A glycine sits in a short loop on the surface of our target, the Rieske domain-containing protein from an unclassified Mycobacterium. With no side chain, it leaves its backbone open to an approaching binder.

Here is the target sequence: MTAADAGRWQAVLGDATALPAEGQSCVYEADGRRIAVFNVGGELHAIDDTCTHRPASLSEDGELDDGVLVCGWHGSMFELATGKNVGPPACDALRTYDLEIDDSVLAVERG

And here is the starting nanobody, numbered sequentially along its chain: EVQLVESGGGVVQPGGSLRLSCVASRIDFRRLRMAWYRQTPGNQRDWLATILSEKVMLYADSVKGRFTVSRDNAKNTVYLQMNSLRPEDTALYYCRDQKHNYWGQGTLVTVSS

That glycine is the target's G42. Around it lie a hydrophobic patch formed by L19, L44 and I101, and acidic residues including E43, D102 and D103. The nanobody covers the patch with CDR2, while CDR1 and CDR3 supply polar contacts and framework W47 rests against the glycine loop. Every structure here is a model, so take each effect on binding as a prediction rather than a measurement.

We begin in the binder's CDR2 with T50N/S53R/K55H, and predicted affinity decreases sharply. In the starting design, T50 hydrogen-bonds to the target's G42 backbone, S53 touches I101 and bonds to the D103 backbone, and K55 forms a salt bridge with D103. The variant has no reliable pose, so we cannot tell which substitution is responsible. The starting sequence remains our working design.

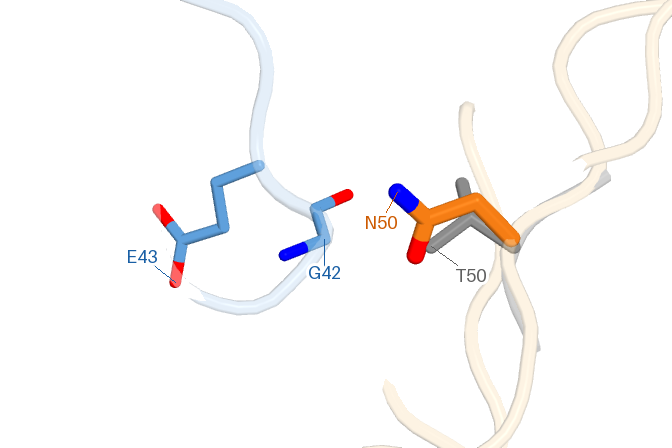
T50N laid onto the earlier pose near G42 and E43, with the old side chain gray, the new one orange and target residues blue. Here and below, any dashes link polar atoms that lie close in one sampled model; only those that persist from model to model count as bonds in the text.

Round two is L52Y/K55S/L58T, which leaves predicted affinity about the same. Like the leucine, binder Y52 lies against target L44 and I101, but it adds L19 and a hydrogen bond to the G42 backbone. Meanwhile T50 and Q98 lose their bonds to G42, S55 gives up the salt bridge, and the smaller T58 leaves the hydrophobic patch. Gains and losses may cancel, and nothing is carried forward.

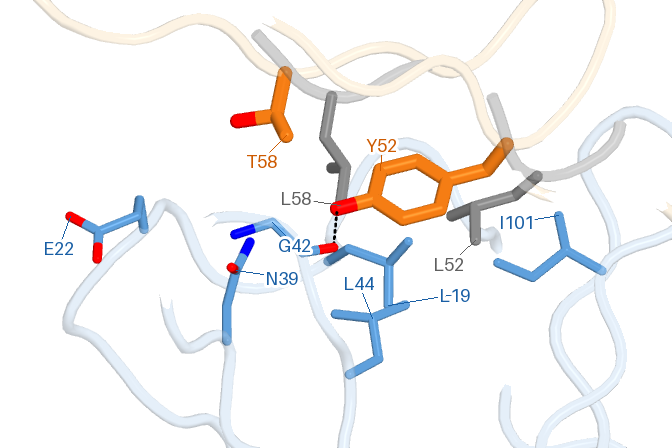
L52Y and L58T among target L19, G42, L44 and I101.

With T50R/L52M/L58F, predicted affinity decreases steeply. These binder positions normally hold the target's G42 backbone and cover L19, L44 and I101. No convincing pose emerges. Crowding from a long arginine beside the glycine loop is plausible, though the substitutions cannot be separated.

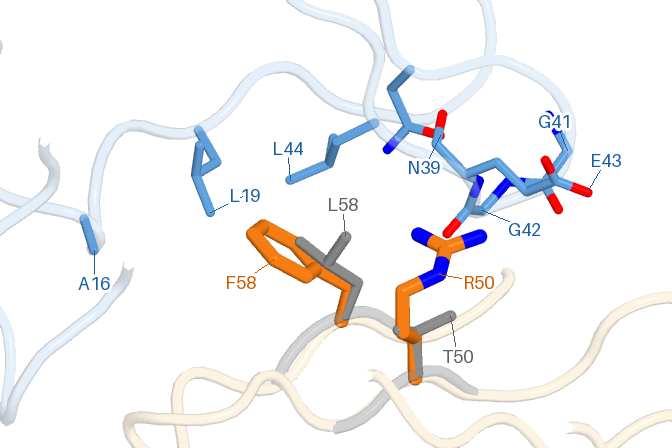
T50R and L58F laid onto the earlier pose near target L19, G42 and L44.

T50I/L52F/L58F also brings a large decrease in predicted affinity. Isoleucine keeps threonine's branching but lacks a hydroxyl to offer the target's G42, and both leucines on the hydrophobic patch become rigid rings. The placement is too uncertain to show new contacts, and we keep the working design.

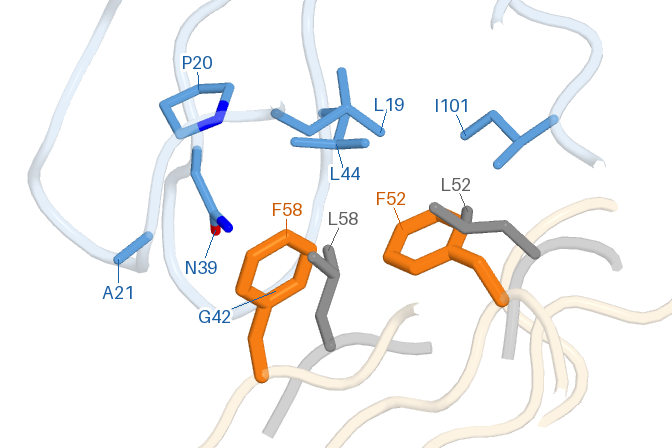
L52F and L58F beside target L19, L44 and I101.

Round five tests L58F alone, and predicted affinity decreases. The ring stays on target L44 but trades L19 for A21. Elsewhere in the binder, R33 gains a bond to the L99 backbone, while S53 loses its bond to D103 and K55 its packing there. In this setting the ring seems to shift CDR2 at a net cost, so leucine stays.

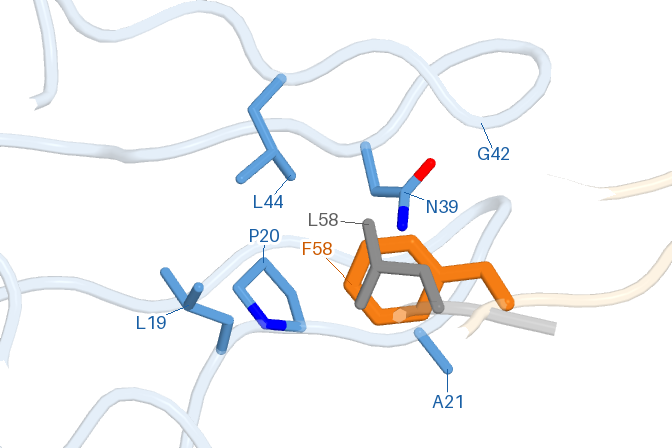
L58F near target L19, A21 and L44.

Next comes T50R/L52Y/Q98M, and predicted affinity decreases greatly, with no dependable pose. Binder T50 and Q98, the latter in CDR3, both hydrogen-bond to the target's G42 backbone, and both are replaced. Since Y52 was tolerated in round two, suspicion leans toward the other substitutions.

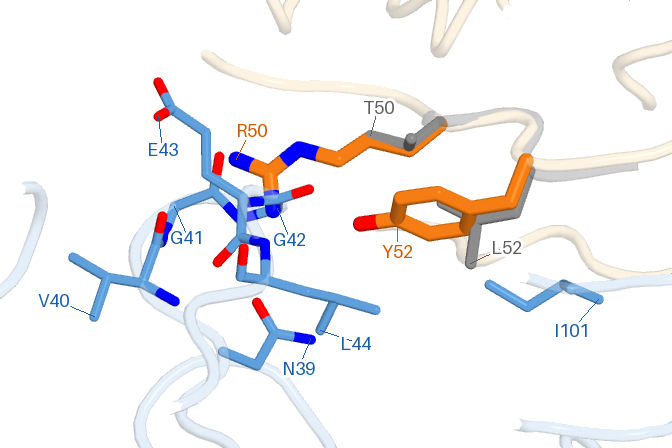
T50R and L52Y laid onto the earlier pose near target G42, L44 and I101.

Q98F by itself produces a large decrease in predicted affinity. The binder's glutamine bonds to the G42 backbone and lies against E43. The model cannot place the variant with confidence, but a bulky ring with no hydrogen-bonding group is probably a poor partner for exposed backbone and a carboxylate.

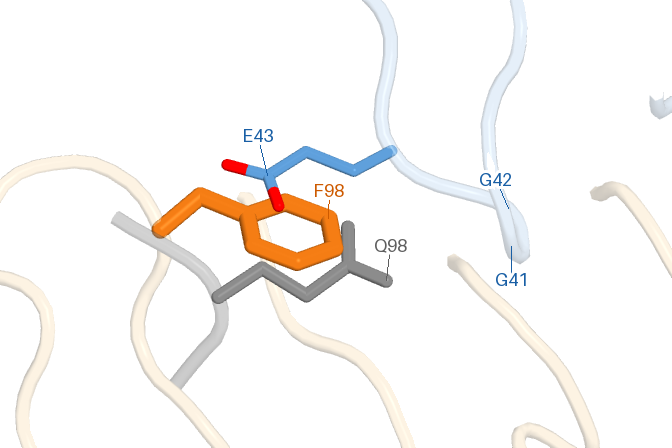
Q98F beside target G41, G42 and E43.

For R33Y/M57P/K99R, predicted affinity decreases heavily. Of these binder residues, only R33 in CDR1 has a steady contact, a hydrogen bond to the target's L44 backbone. Tyrosine may not fit there, or proline may distort the strand next to L58. Without a trustworthy pose, the cause stays open.

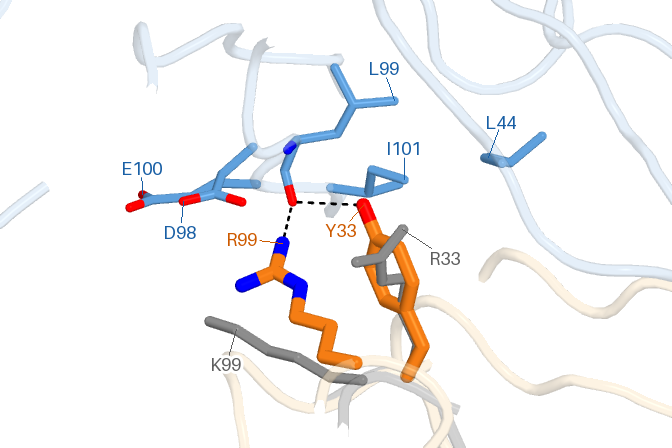
R33Y and K99R near target L44, D98 and L99.

Round nine isolates T50M, and the decrease in predicted affinity is large. Methionine removes the binder's hydroxyl next to target G42 and adds length, and the pose becomes uncertain. Every variant that has replaced T50 has put something bigger there and fared similarly, which suggests a tight space suited to a small polar residue.

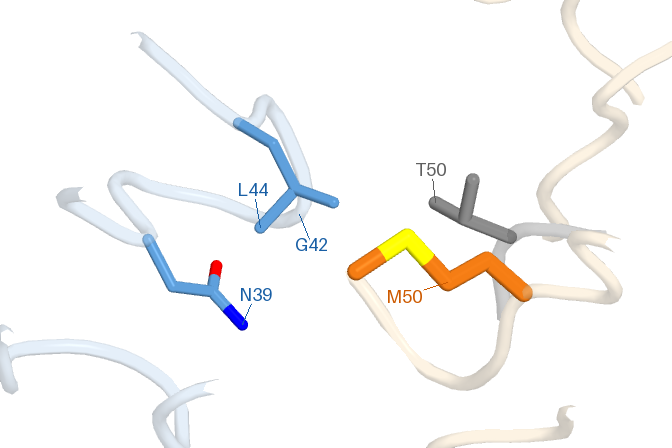
T50M near target N39, G42 and L44.

Predicted affinity decreases with V56K. The binder's valine nestles against target A16 and I101, whereas the lysine variant yields no secure pose. Although acidic residues are nearby, this spot is nonpolar and probably accommodates a charge poorly. Valine stays.

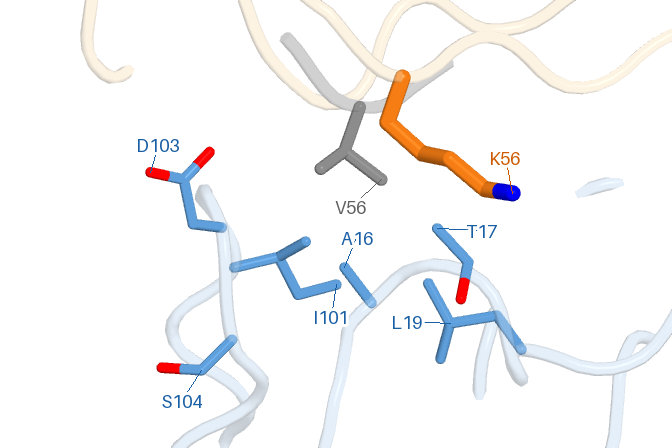
V56K near target A16, I101 and D103.

Now take T50L/L58W/Q98P: predicted affinity decreases sharply. Both binder side chains that bond to the target's G42 are gone, and a large indole replaces the leucine on L19 and L44. There is no reliable pose to inspect, but the result agrees with the single substitutions at 50 and 98.

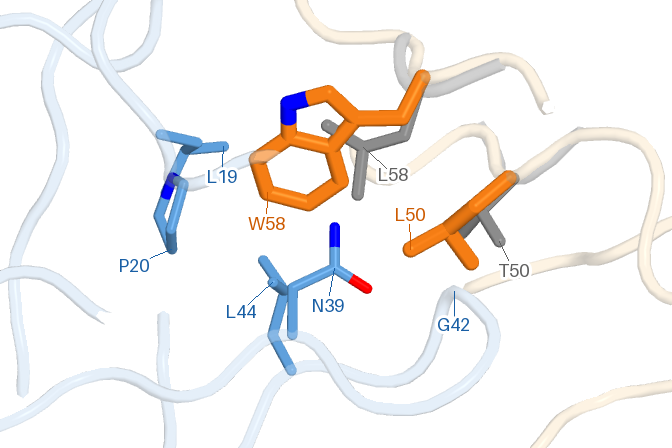
T50L and L58W laid onto the earlier pose near target L19, G42 and L44.

K55T leaves predicted affinity essentially unchanged. The binder's salt bridge to target D103 disappears, and threonine only grazes D103 and S104. That ion pair apparently contributes little, perhaps because water competes for it at the rim of the interface. The working design is still the starting sequence.

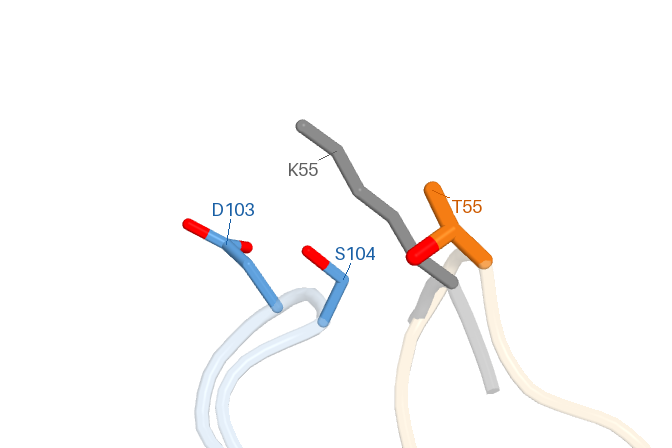
K55T beside target D103 and S104.

Round thirteen changes CDR1 with R31Y/L32A/R33Q, and predicted affinity increases. Binder Y31 rests against target D102 where arginine formed a salt bridge. Q33 bonds to the backbone of L99 instead of L44, and position 32 has no steady contact before or after. A broad ring and a shorter, neutral amide may fit this strand better, though the credit belongs to the set. This becomes the working design.

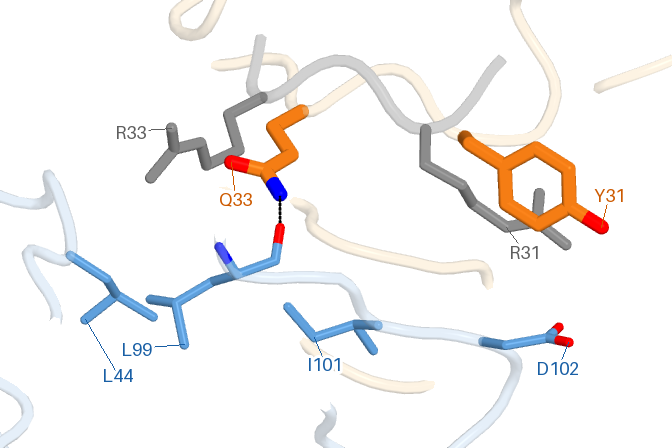
R31Y and R33Q near target L44, L99 and D102.

On that background, R30G/Y31V/L52R decreases predicted affinity by a wide margin. Binder R30 only brushed the target, but Y31 lay on D102 and L52 on I101. The new pose is unresolved. Losing the ring, loosening CDR1 with glycine or pushing a charge into the hydrophobic patch could each contribute, and we keep none of them.

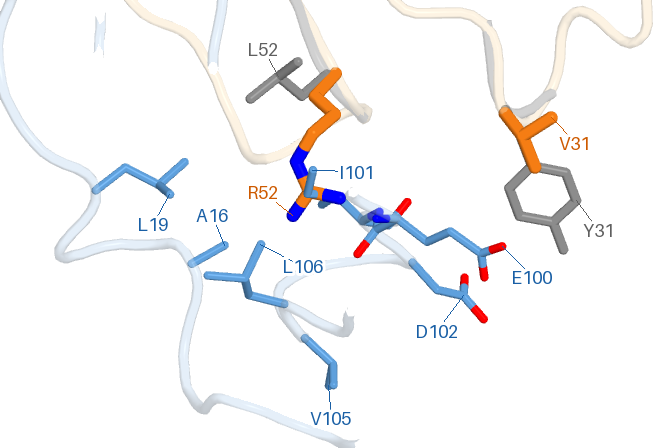
Y31V and L52R laid onto the earlier pose near target L19, I101 and D102.

Reversing a CDR3 charge with R96E decreases predicted affinity. The binder's arginine forms a salt bridge with target E43, while the glutamate finds no steady partner and may be repelled. This ion pair seems to matter more than the one to D103, and arginine stays.

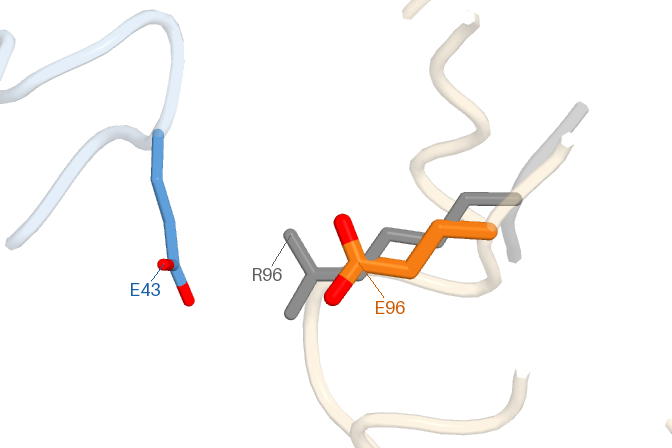
R96E opposite target E43.

Round sixteen returns to L58F, and predicted affinity increases. Leucine here was packing only on target L44; the ring makes light contacts across L19, P20, A21, N39, G42 and L44. Binder W47 gains a bond to the G41 backbone, T50 settles against G42 and K99 against D98, although V56 loses I101. Compare round five: the same substitution now has the opposite effect, presumably because the altered CDR1 seats the nanobody differently. F58 joins the working design.

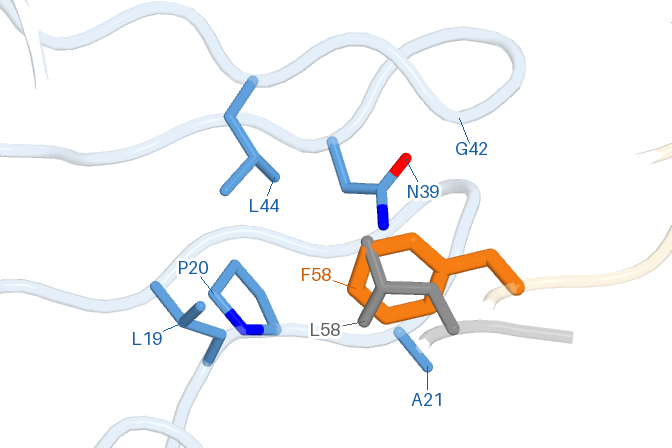
L58F near target L19, P20, G42 and L44.

With L52F/S53G/F58M, predicted affinity decreases. Binder F52 covers the same L44 and I101 as leucine, G53 skims I101, and M58 lightly touches L19, P20 and N39. V56 recovers I101, but the contacts just gained by W47, T50 and K99 vanish. The larger ring finds no new partner and glycine may make CDR2 floppier. We set this variant aside.

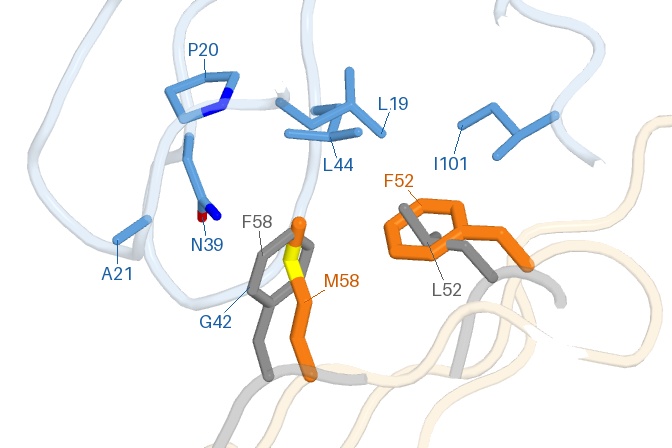
L52F and F58M near target L19, L44 and I101.

S53A/K55N/F58M increases predicted affinity and becomes the working design. Binder A53 grazes target I101 and D102 as serine did, N55 makes no steady contact, and M58 now packs against G42. Those same recent contacts of W47, T50 and K99 are lost, so the contacts do not readily explain the gain. Since M58 also appears in the previous round, the difference between the two variants lies at 52, 53 and 55.

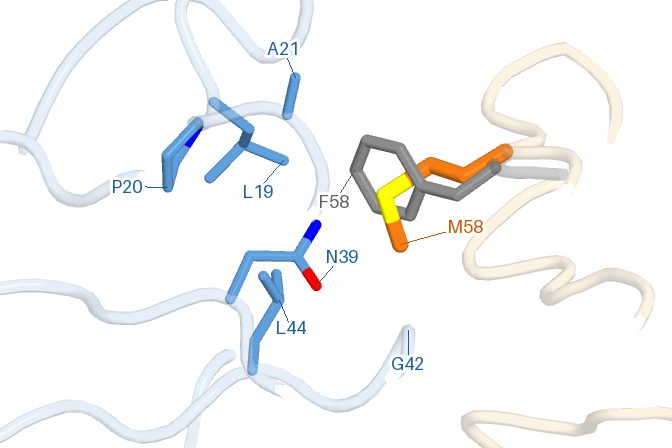
F58M near target N39, G42 and L44.

That is the best design overall, carrying R31Y/L32A/R33Q/S53A/K55N/L58M. Its predicted affinity is far above that of the start, and its modeled interface is moderately confident.

Here is its sequence: EVQLVESGGGVVQPGGSLRLSCVASRIDFRYAQMAWYRQTPGNQRDWLATILAENVMMYADSVKGRFTVSRDNAKNTVYLQMNSLRPEDTALYYCRDQKHNYWGQGTLVTVSS

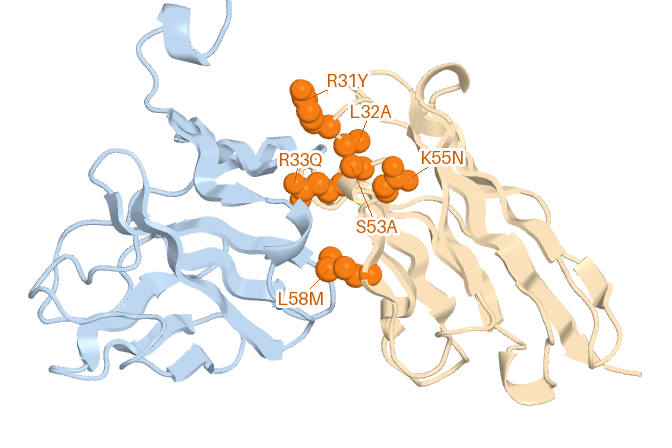
The whole final complex, with the target pale blue, the binder pale orange and side chains that differ from the start as orange spheres.

So what does this target want? At the G42 backbone, the predictions favor hydrogen bonds from a small T50 and a polar Q98, with W47 lying alongside and a positive R96 facing E43. On the hydrophobic patch they favor modest nonpolar side chains, with L52 against L44 and I101, and V56 against I101.

Along the target's strand from D98 to I101, the favored design has binder Y31 packing on E100 and I101, Q33 bonding to the L99 backbone, and K99 forming a salt bridge with D98. Position 58 takes methionine or phenylalanine depending on the rest of the binder, and position 55 needs no charge.

The predictions argue against larger residues at 50, nonpolar replacements at 98, lysine at 56 and a negative charge at 96. Above all, they favor a binder that meets the glycine loop's backbone without crowding it.